# Side-chain swaps in a minibinder against PilZ

The target is the type IV pilus assembly protein PilZ from Gammaproteobacteria.

Target sequence: MSEFRKHGRKLVKCAVRLTHKEFGEIVTETRDISETGVFVSCADLVSFVAIGERIQAKLYADCDSVSETHLEVVRLSDEGVGLAFI

Starting binder sequence: GLREIYEELRYIVKNAMDLSGKEVVRAFARILASEELSEEMRKVVLKIRKAVAKLRMKYPGITSKKELEKLHPGELEELEKKGEELIEKLIALQ

Co-folded model of the target and the binder:
């Protein structure tokens, strides 16, 4: 079976809190996480963000740590938004 | 034509909570691709899209207009009013 070997992207559903001037703060879920970024399953975000924009996020992976990070929008789609770690 | 665009916008606004996020994004992408929209009209369409998305993101666990009206009466009515005001602006711009 050809596993998910491209850059270690894994199908991981975990909570992410996004902060943005237009909607304030939302909590949504990742679809997948890799060493380089996350994909967030919230298509409605497409209406508020642009490629290259920086967004502040709190990731609740492993439930014992909240890491505050800066993400850059790198992909917009009708399924959600791809965000890269900066 | 523009008449079909206005009908589709009214449909999306009225059914904002019944549609999936994918359906909303795709519908607005089709509308915004129309060469019939002036730059000024495009800006108004983007405001409608944002209003729809805002309501949907406010209530992410709600997936039907019946459910929204039951739990939060008046929210859909407010969106419909804003949507109609913006569509009237589109018509005035054509």
């Amino acid at each position: 079976m050809s596993e998910f070997r491209k850059h270690g992207r894994k199908l991981v559903k975990c909570a992410v809190r996004l902060t943005h001037k237009e909607f304030g703060e939302i909590v949504t879920e990742t679809r997948d996480i890799s060493e380089t970024g996350v994909f967030v399953s919230c298509a409605d975000l497409v209406s508020f963000v642009a490629i290259g924009e920086r967004i502040q996020a709190k990731l609740y992976a492993d439930c014992d740590s909240v890491s505050e990070t800066h993400l850059e929008v790198v992909r917009l789609s009708d399924e959600g938004v791809g965000l890269a770690f900066i | 034509g523009l008449r079909e665009i206005y009908e589709e916008l009214r449909y999306i606004v009225k059914n904002a909570m019944d549609l999936s996020g994918k359906e909303v994004v795709r519908a607005f992408a089709r509308i915004l691709a129309s060469e019939e929209l002036s730059e000024e009209m495009r800006k108004v369409v983007l405001k409608i899209r944002k209003a729809v998305a805002k309501l949907r993101m406010k209530y992410p666990g709600i997936t039907s207009k019946k459910e929204l009206e039951k739990l939060h009466p008046g929210e859909l009515e407010e969106l419909e009013k804003k949507g109609e005001e913006l569509i009237e602006k589109l018509i005035a711009l054509q």

All structures and effects on binding described here are inferred by computation, not measured.

## 1. Isoleucine at position 57

The first variant has isoleucine in place of Met57, a residue in the binder's third helix that touches target Phe23, Ile26, Asp44 and Phe48. It is expected to bind about as well as its parent, the starting design, which is retained. Isoleucine keeps all these contacts, although binder Ala53 loses target Asp44. This largely hydrophobic patch apparently accepts another aliphatic side chain of similar size.

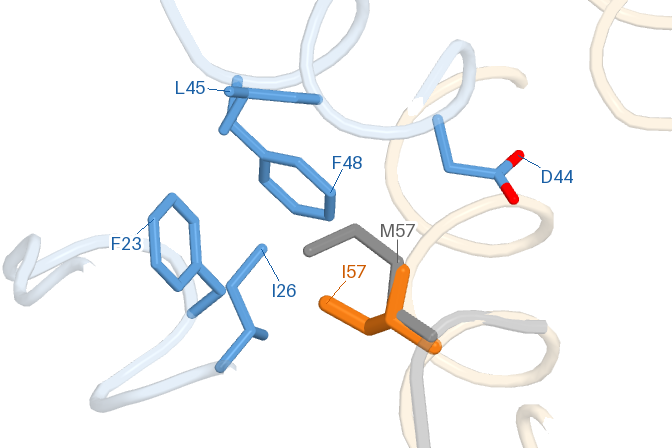
Isoleucine in place of binder Met57 near target Phe23, Ile26, Asp44 and Phe48, with the old side chain gray, the new one orange and target residues blue. The close-ups each come from a single predicted structure, whose polar contacts are dashed; the description keeps to bonds found in a majority of the models.

## 2. Valine at position 57

Valine in place of Met57 shortens the side chain facing the same patch. A much weaker binder is expected, so the parent stays. No reliable binding pose emerges. Valine is only one carbon smaller than isoleucine, but may be too short to fill the site.

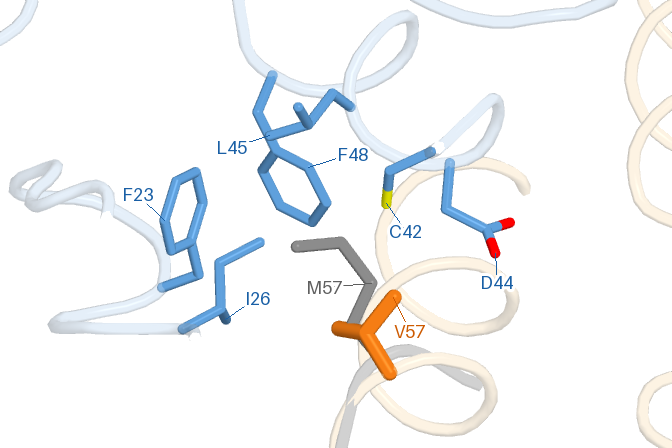
Valine in place of binder Met57, overlaid on the parent's pose near target Phe23, Ile26 and Phe48.

## 3. Glutamine at position 49

Binder Arg49, in the third helix, rests against target Ser47. With glutamine in place of Arg49, the variant is expected to be a far weaker binder and is dropped. Glutamine still touches Ser47, so the contacts do not explain the loss.

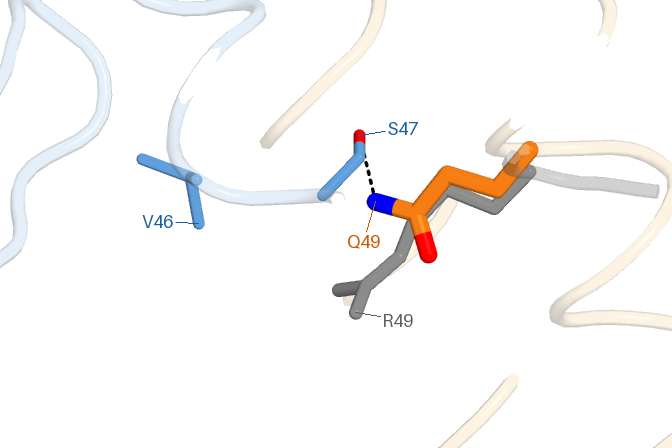
Glutamine in place of binder Arg49, beside target Val46 and Ser47.

## 4. Tyrosine at position 57

Tyrosine in place of Met57 presents an aromatic ring to the patch around target Phe23, Ile26 and Phe48. This variant is expected to bind far more weakly and is set aside. Its placement on the target is uncertain. A rigid ring with a polar tip may fit poorly where methionine and isoleucine are accommodated.

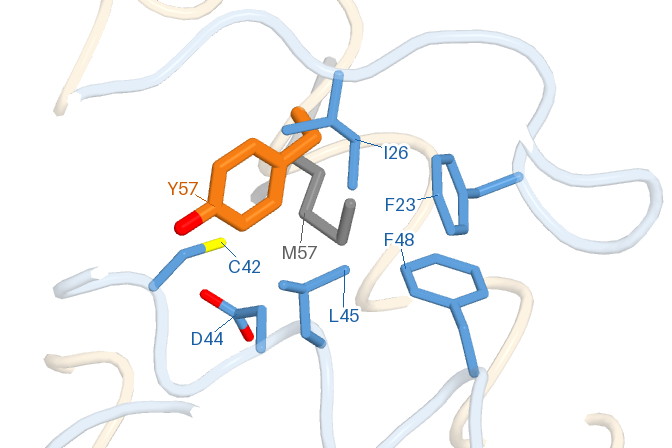
Tyrosine in place of binder Met57, near target Phe23, Ile26 and Phe48.

## 5. Tryptophan at position 49 and lysine at 88

This variant has tryptophan in place of Arg49, which touches target Ser47, and lysine in place of Glu88, a fifth-helix residue with no lasting target contact. It is expected to be a much weaker binder, and neither swap is kept. The binder adopts a different pose, with Trp49 lying against target Val66 and hydrogen bonding to its backbone, while Lys88 makes no consistent contact. The pairing leaves each swap's contribution unclear.

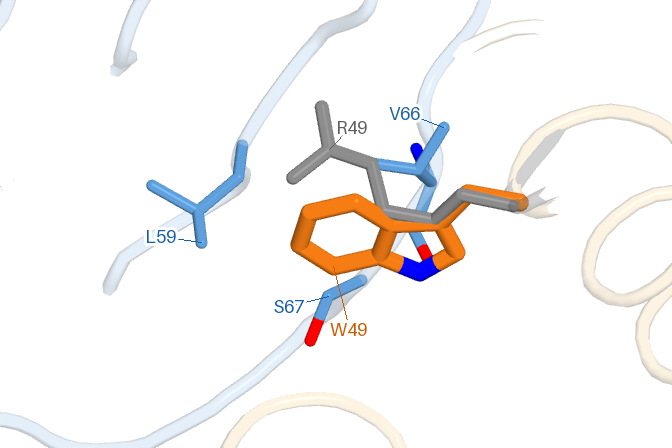
Tryptophan in place of binder Arg49 near target Leu59, Val66 and Ser67, with the parent overlaid on the variant's pose.

## 6. Glutamate at position 56

Binder Arg56, in the third helix, forms a salt bridge with target Asp44. Glutamate in place of Arg56 is expected to give a far weaker binder, and the parent stands. The model finds no dependable pose, plausibly because an attractive charge pair becomes a repulsive one.

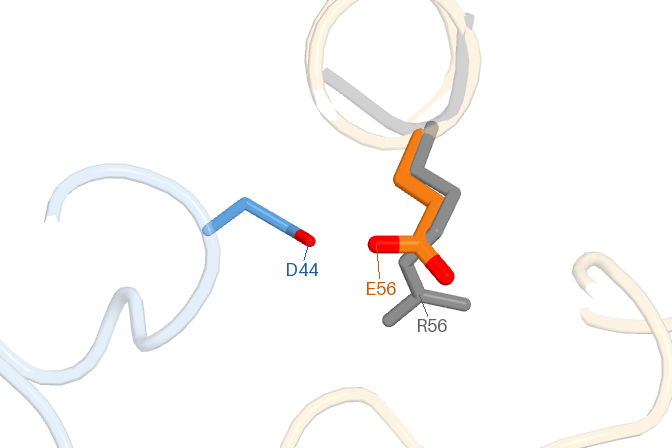
Glutamate in place of binder Arg56, overlaid on the parent's pose near target Asp44.

## 7. Arginine at position 53

Arginine in place of Ala53 lengthens a third-helix side chain that sits against target Asp44 and Phe48. The expectation is a much weaker binder, so alanine stays. No convincing complex forms in the model. Although arginine could in principle pair with Asp44, there is probably too little room where the helix approaches the target so closely.

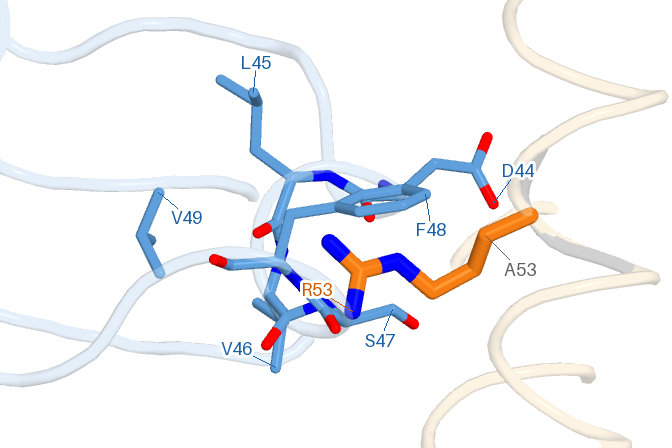
Arginine in place of binder Ala53, overlaid on the parent's pose near target Asp44, Ser47 and Phe48.

## 8. Glutamate at position 49 and serine at 53

Here the binder has glutamate in place of Arg49, which meets target Ser47, and serine in place of Ala53, which meets target Asp44 and Phe48. Expected to be a far weaker binder, the variant is discarded. Its pose is unresolved. Either the added negative charge or the new hydroxyl could be responsible.

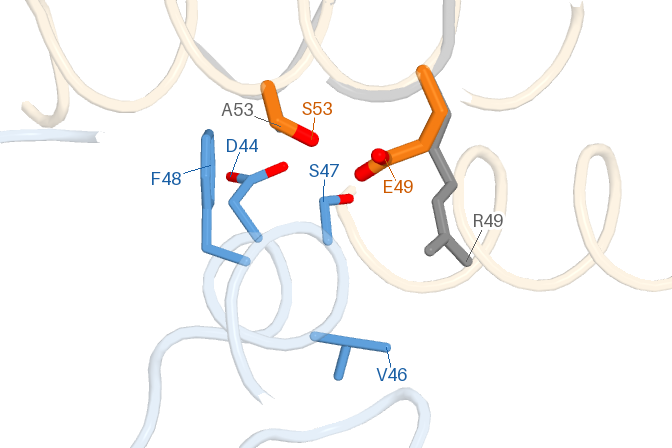
Glutamate in place of binder Arg49 and serine in place of Ala53, overlaid on the parent's pose near target Asp44, Ser47 and Phe48.

## 9. Aspartate at position 53

Aspartate in place of Ala53 replaces the methyl group touching target Asp44 and Phe48 with an acidic side chain. Much weaker binding is expected, and the parent is unchanged. There is no trustworthy pose. Aspartate probably crowds the site while bringing like charges together.

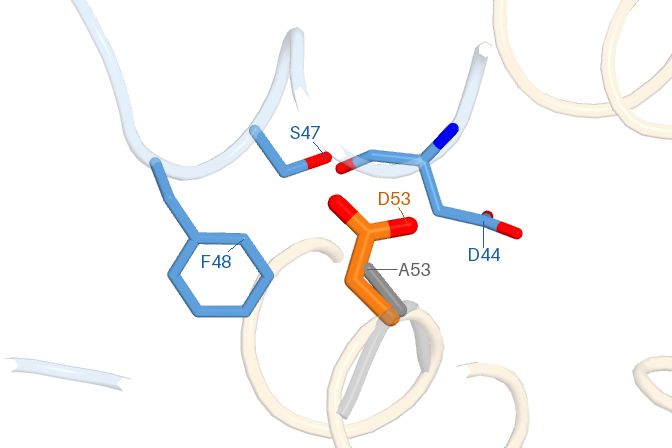
Aspartate in place of binder Ala53, overlaid on the parent's pose near target Asp44, Ser47 and Phe48.

## 10. Tryptophan at position 50

Binder Lys50, in the third helix, lies against target Phe48 and forms a salt bridge with target Glu22. The variant with tryptophan in place of Lys50 is expected to be a far weaker binder and goes no further. It cannot be placed reliably. Tryptophan cannot supply the salt bridge, and its bulk may add to the cost.

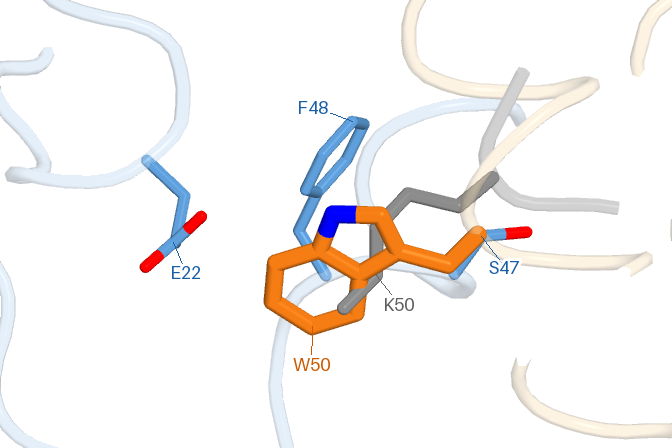
Tryptophan in place of binder Lys50, near target Glu22, Ser47 and Phe48.

## 11. Isoleucine at position 25 and isoleucine at 56

Isoleucine in place of Val25 enlarges a second-helix residue touching target Ala43, Val46 and Asp78, while isoleucine in place of Arg56 changes the partner of target Asp44. Together they are expected to make a much weaker binder, and both are dropped. The binding geometry is uncertain. Loss of the salt bridge may suffice, though crowding at position 25 is also possible.

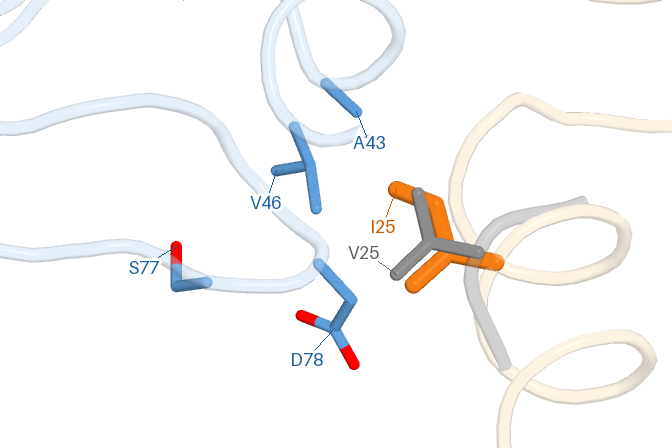
Isoleucine in place of binder Val25, overlaid on the parent's pose near target Ala43, Val46 and Asp78.

## 12. Glutamate at position 49

Glutamate in place of Arg49, the residue facing target Ser47, now appears alone. This variant is expected to be a far weaker binder than the parent, which remains. It has no well-defined pose, perhaps because added negative charge suits this acidic target face poorly. The swap could account for the result of variant 8, leaving serine at position 53 undecided.

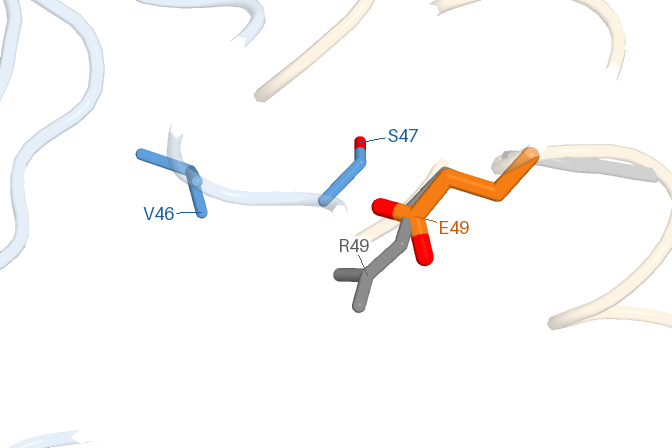
Glutamate in place of binder Arg49, overlaid on the parent's pose near target Val46 and Ser47.

## 13. Tryptophan at position 49

The only swap here is tryptophan in place of Arg49, again at the contact with target Ser47. A much weaker binder is expected, and the swap is not adopted. The model settles on no pose, so contacts offer no explanation. In this parent, tryptophan fares poorly with or without Lys88.

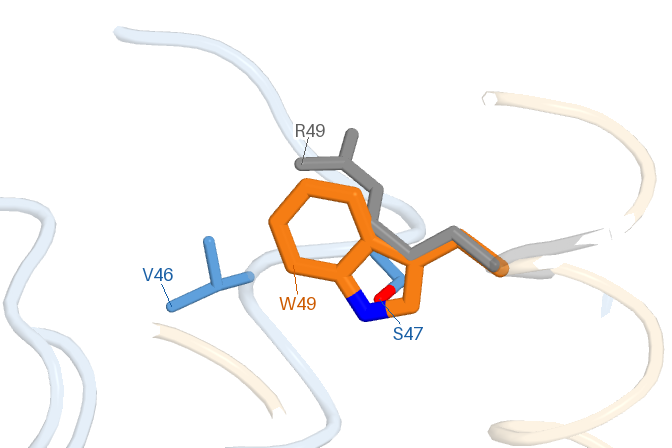
Tryptophan in place of binder Arg49, overlaid on the parent's pose near target Val46 and Ser47.

## 14. Tyrosine at position 26

From the second helix, binder Arg26 forms a salt bridge with Asp78 in a target loop. Tyrosine in place of Arg26 is expected to yield a far weaker binder, so arginine is retained. Tyrosine touches and hydrogen bonds to Asp78, but binder Val25 loses target Val46. A neutral hydrogen bond seems a poor substitute for the charge pair.

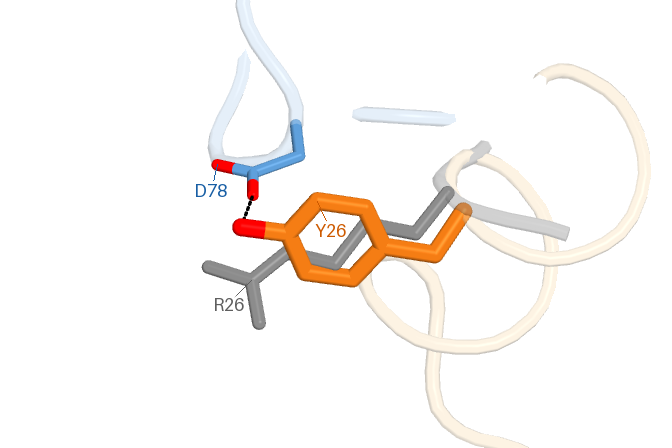
Tyrosine in place of binder Arg26, beside target Asp78.

## 15. Threonine at position 50

Threonine in place of Lys50 shortens the side chain that reaches target Glu22 and Phe48. The variant is expected to be a weaker binder and is not carried forward. Threonine keeps the Phe48 contact but loses Glu22, and binder Ala53 loses target Asp44. As with tryptophan here, the missing salt bridge is a likely cause.

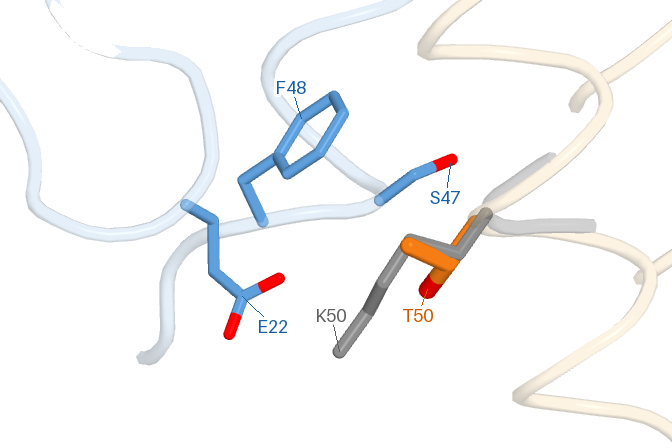
Threonine in place of binder Lys50, near target Glu22, Ser47 and Phe48.

## 16. Threonine at position 22 and asparagine at 56

This variant has threonine in place of Lys22, a second-helix residue that touches target Asp78 and pairs with Glu79. It also has asparagine in place of Arg56, the partner of target Asp44. It is expected to be a much weaker binder, leaving the parent in place. No credible pose is found. Removing both salt bridges probably matters, but their contributions cannot be separated.

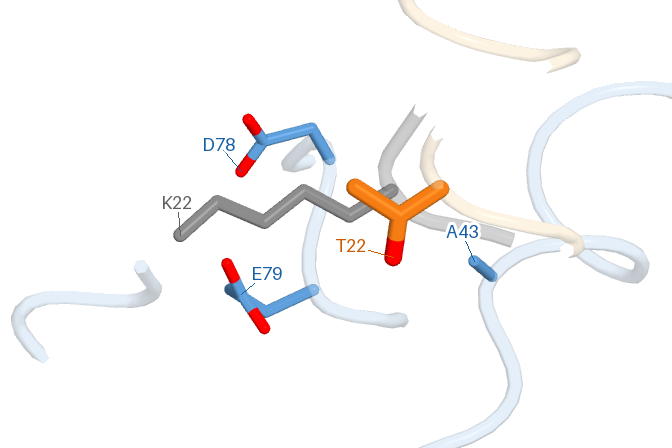
Threonine in place of binder Lys22, near target Ala43, Asp78 and Glu79.

## 17. Histidine at position 53

Histidine in place of Ala53 introduces a ring at the contact with target Asp44 and Phe48. Binding is expected to be far weaker, and the variant is set aside. Its pose is unreliable. Similar results for basic, acidic and aromatic replacements suggest that size is the shared problem.

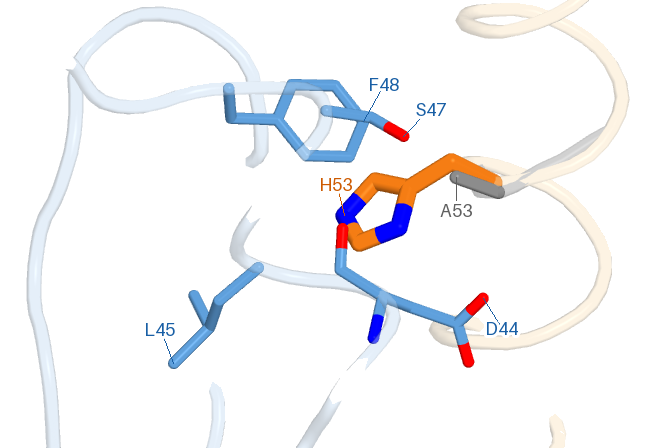
Histidine in place of binder Ala53, overlaid on the parent's pose near target Asp44, Ser47 and Phe48.

## 18. Phenylalanine at position 54

Binder Lys54, in the third helix, touches target Phe48 and forms no salt bridge. With phenylalanine in place of Lys54, the variant is expected to be a stronger binder and becomes the parent. The ring contacts target Phe23 as well as Phe48. It probably covers more of the hydrophobic patch without giving up a charge pair across the interface.

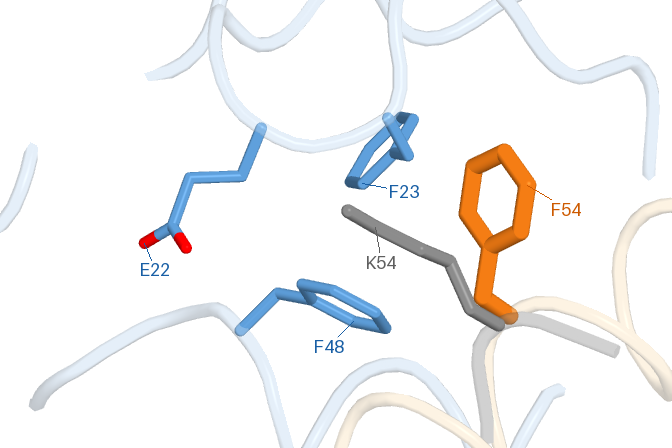
Phenylalanine in place of binder Lys54, near target Glu22, Phe23 and Phe48.

## 19. Arginine at position 29 and tryptophan at 49

The Phe54 parent receives arginine in place of Ala29, a second-helix residue with no persistent target contact, and tryptophan in place of Arg49, which touches target Ser47. A stronger binder is expected, and both swaps are kept.

Arg29 hydrogen bonds to the backbone of target Leu76 and rests against Ser77, while Trp49 covers target Val46 and Ser47. Binder Lys50 gains target Ser47, and binder Phe54 loses target Phe48. Since tryptophan fares poorly in the starting design, it may need Arg29, Phe54 or both to steady the pose. Arg29 is never tested alone, so the gain belongs to the pair.

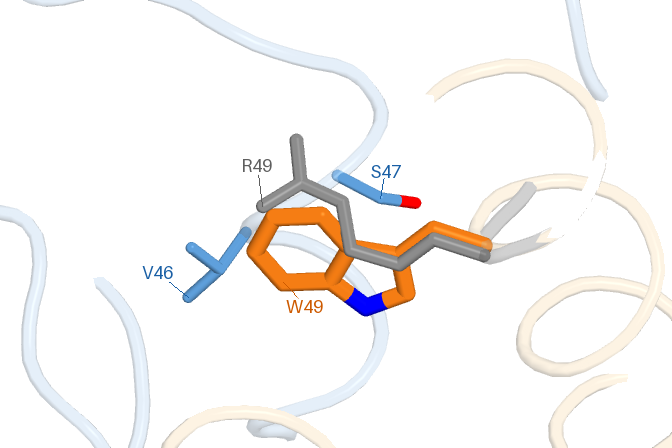
Tryptophan in place of binder Arg49, beside target Val46 and Ser47.

## What the predictions favor

Variant 19, carrying Arg29, Trp49 and Phe54, is the best design. Its interface is modelled with confidence, and it is expected to be a far stronger binder than the starting design.

Final binder sequence: GLREIYEELRYIVKNAMDLSGKEVVRAFRRILASEELSEEMRKVVLKIWKAVAFLRMKYPGITSKKELEKLHPGELEELEKKGEELIEKLIALQ

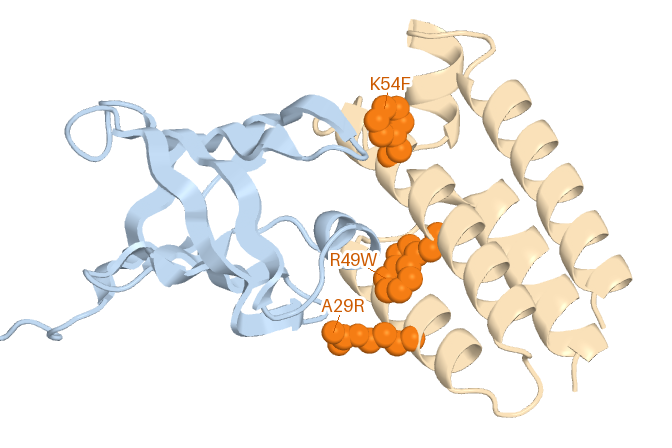
The final complex, with the target pale blue, the binder pale orange and side chains that differ from the start as orange spheres.

The predictions favor long, positively charged side chains opposite the target's acidic residues: binder Lys22 at Glu79, Arg26 at Asp78, Lys50 at Glu22 and Arg56 at Asp44. Every variant that removes one of these charges is expected to bind more weakly, although Lys22 is changed only alongside Arg56.

At the target's hydrophobic patch of Phe23, Ile26 and Phe48, they favor methionine or isoleucine at binder position 57, phenylalanine at 54 and a small alanine at 53. Binder Val25 supplies a further contact with target Ala43 and Val46. Binder Arg29, reaching the target's Leu76 backbone, and Trp49, over target Val46 and Ser47, are supported only as a pair in the presence of Phe54.

The swaps to avoid are valine or tyrosine at binder position 57, bulky or charged residues at 53, acids at 49 or 56, and glutamine or an unaccompanied tryptophan at 49.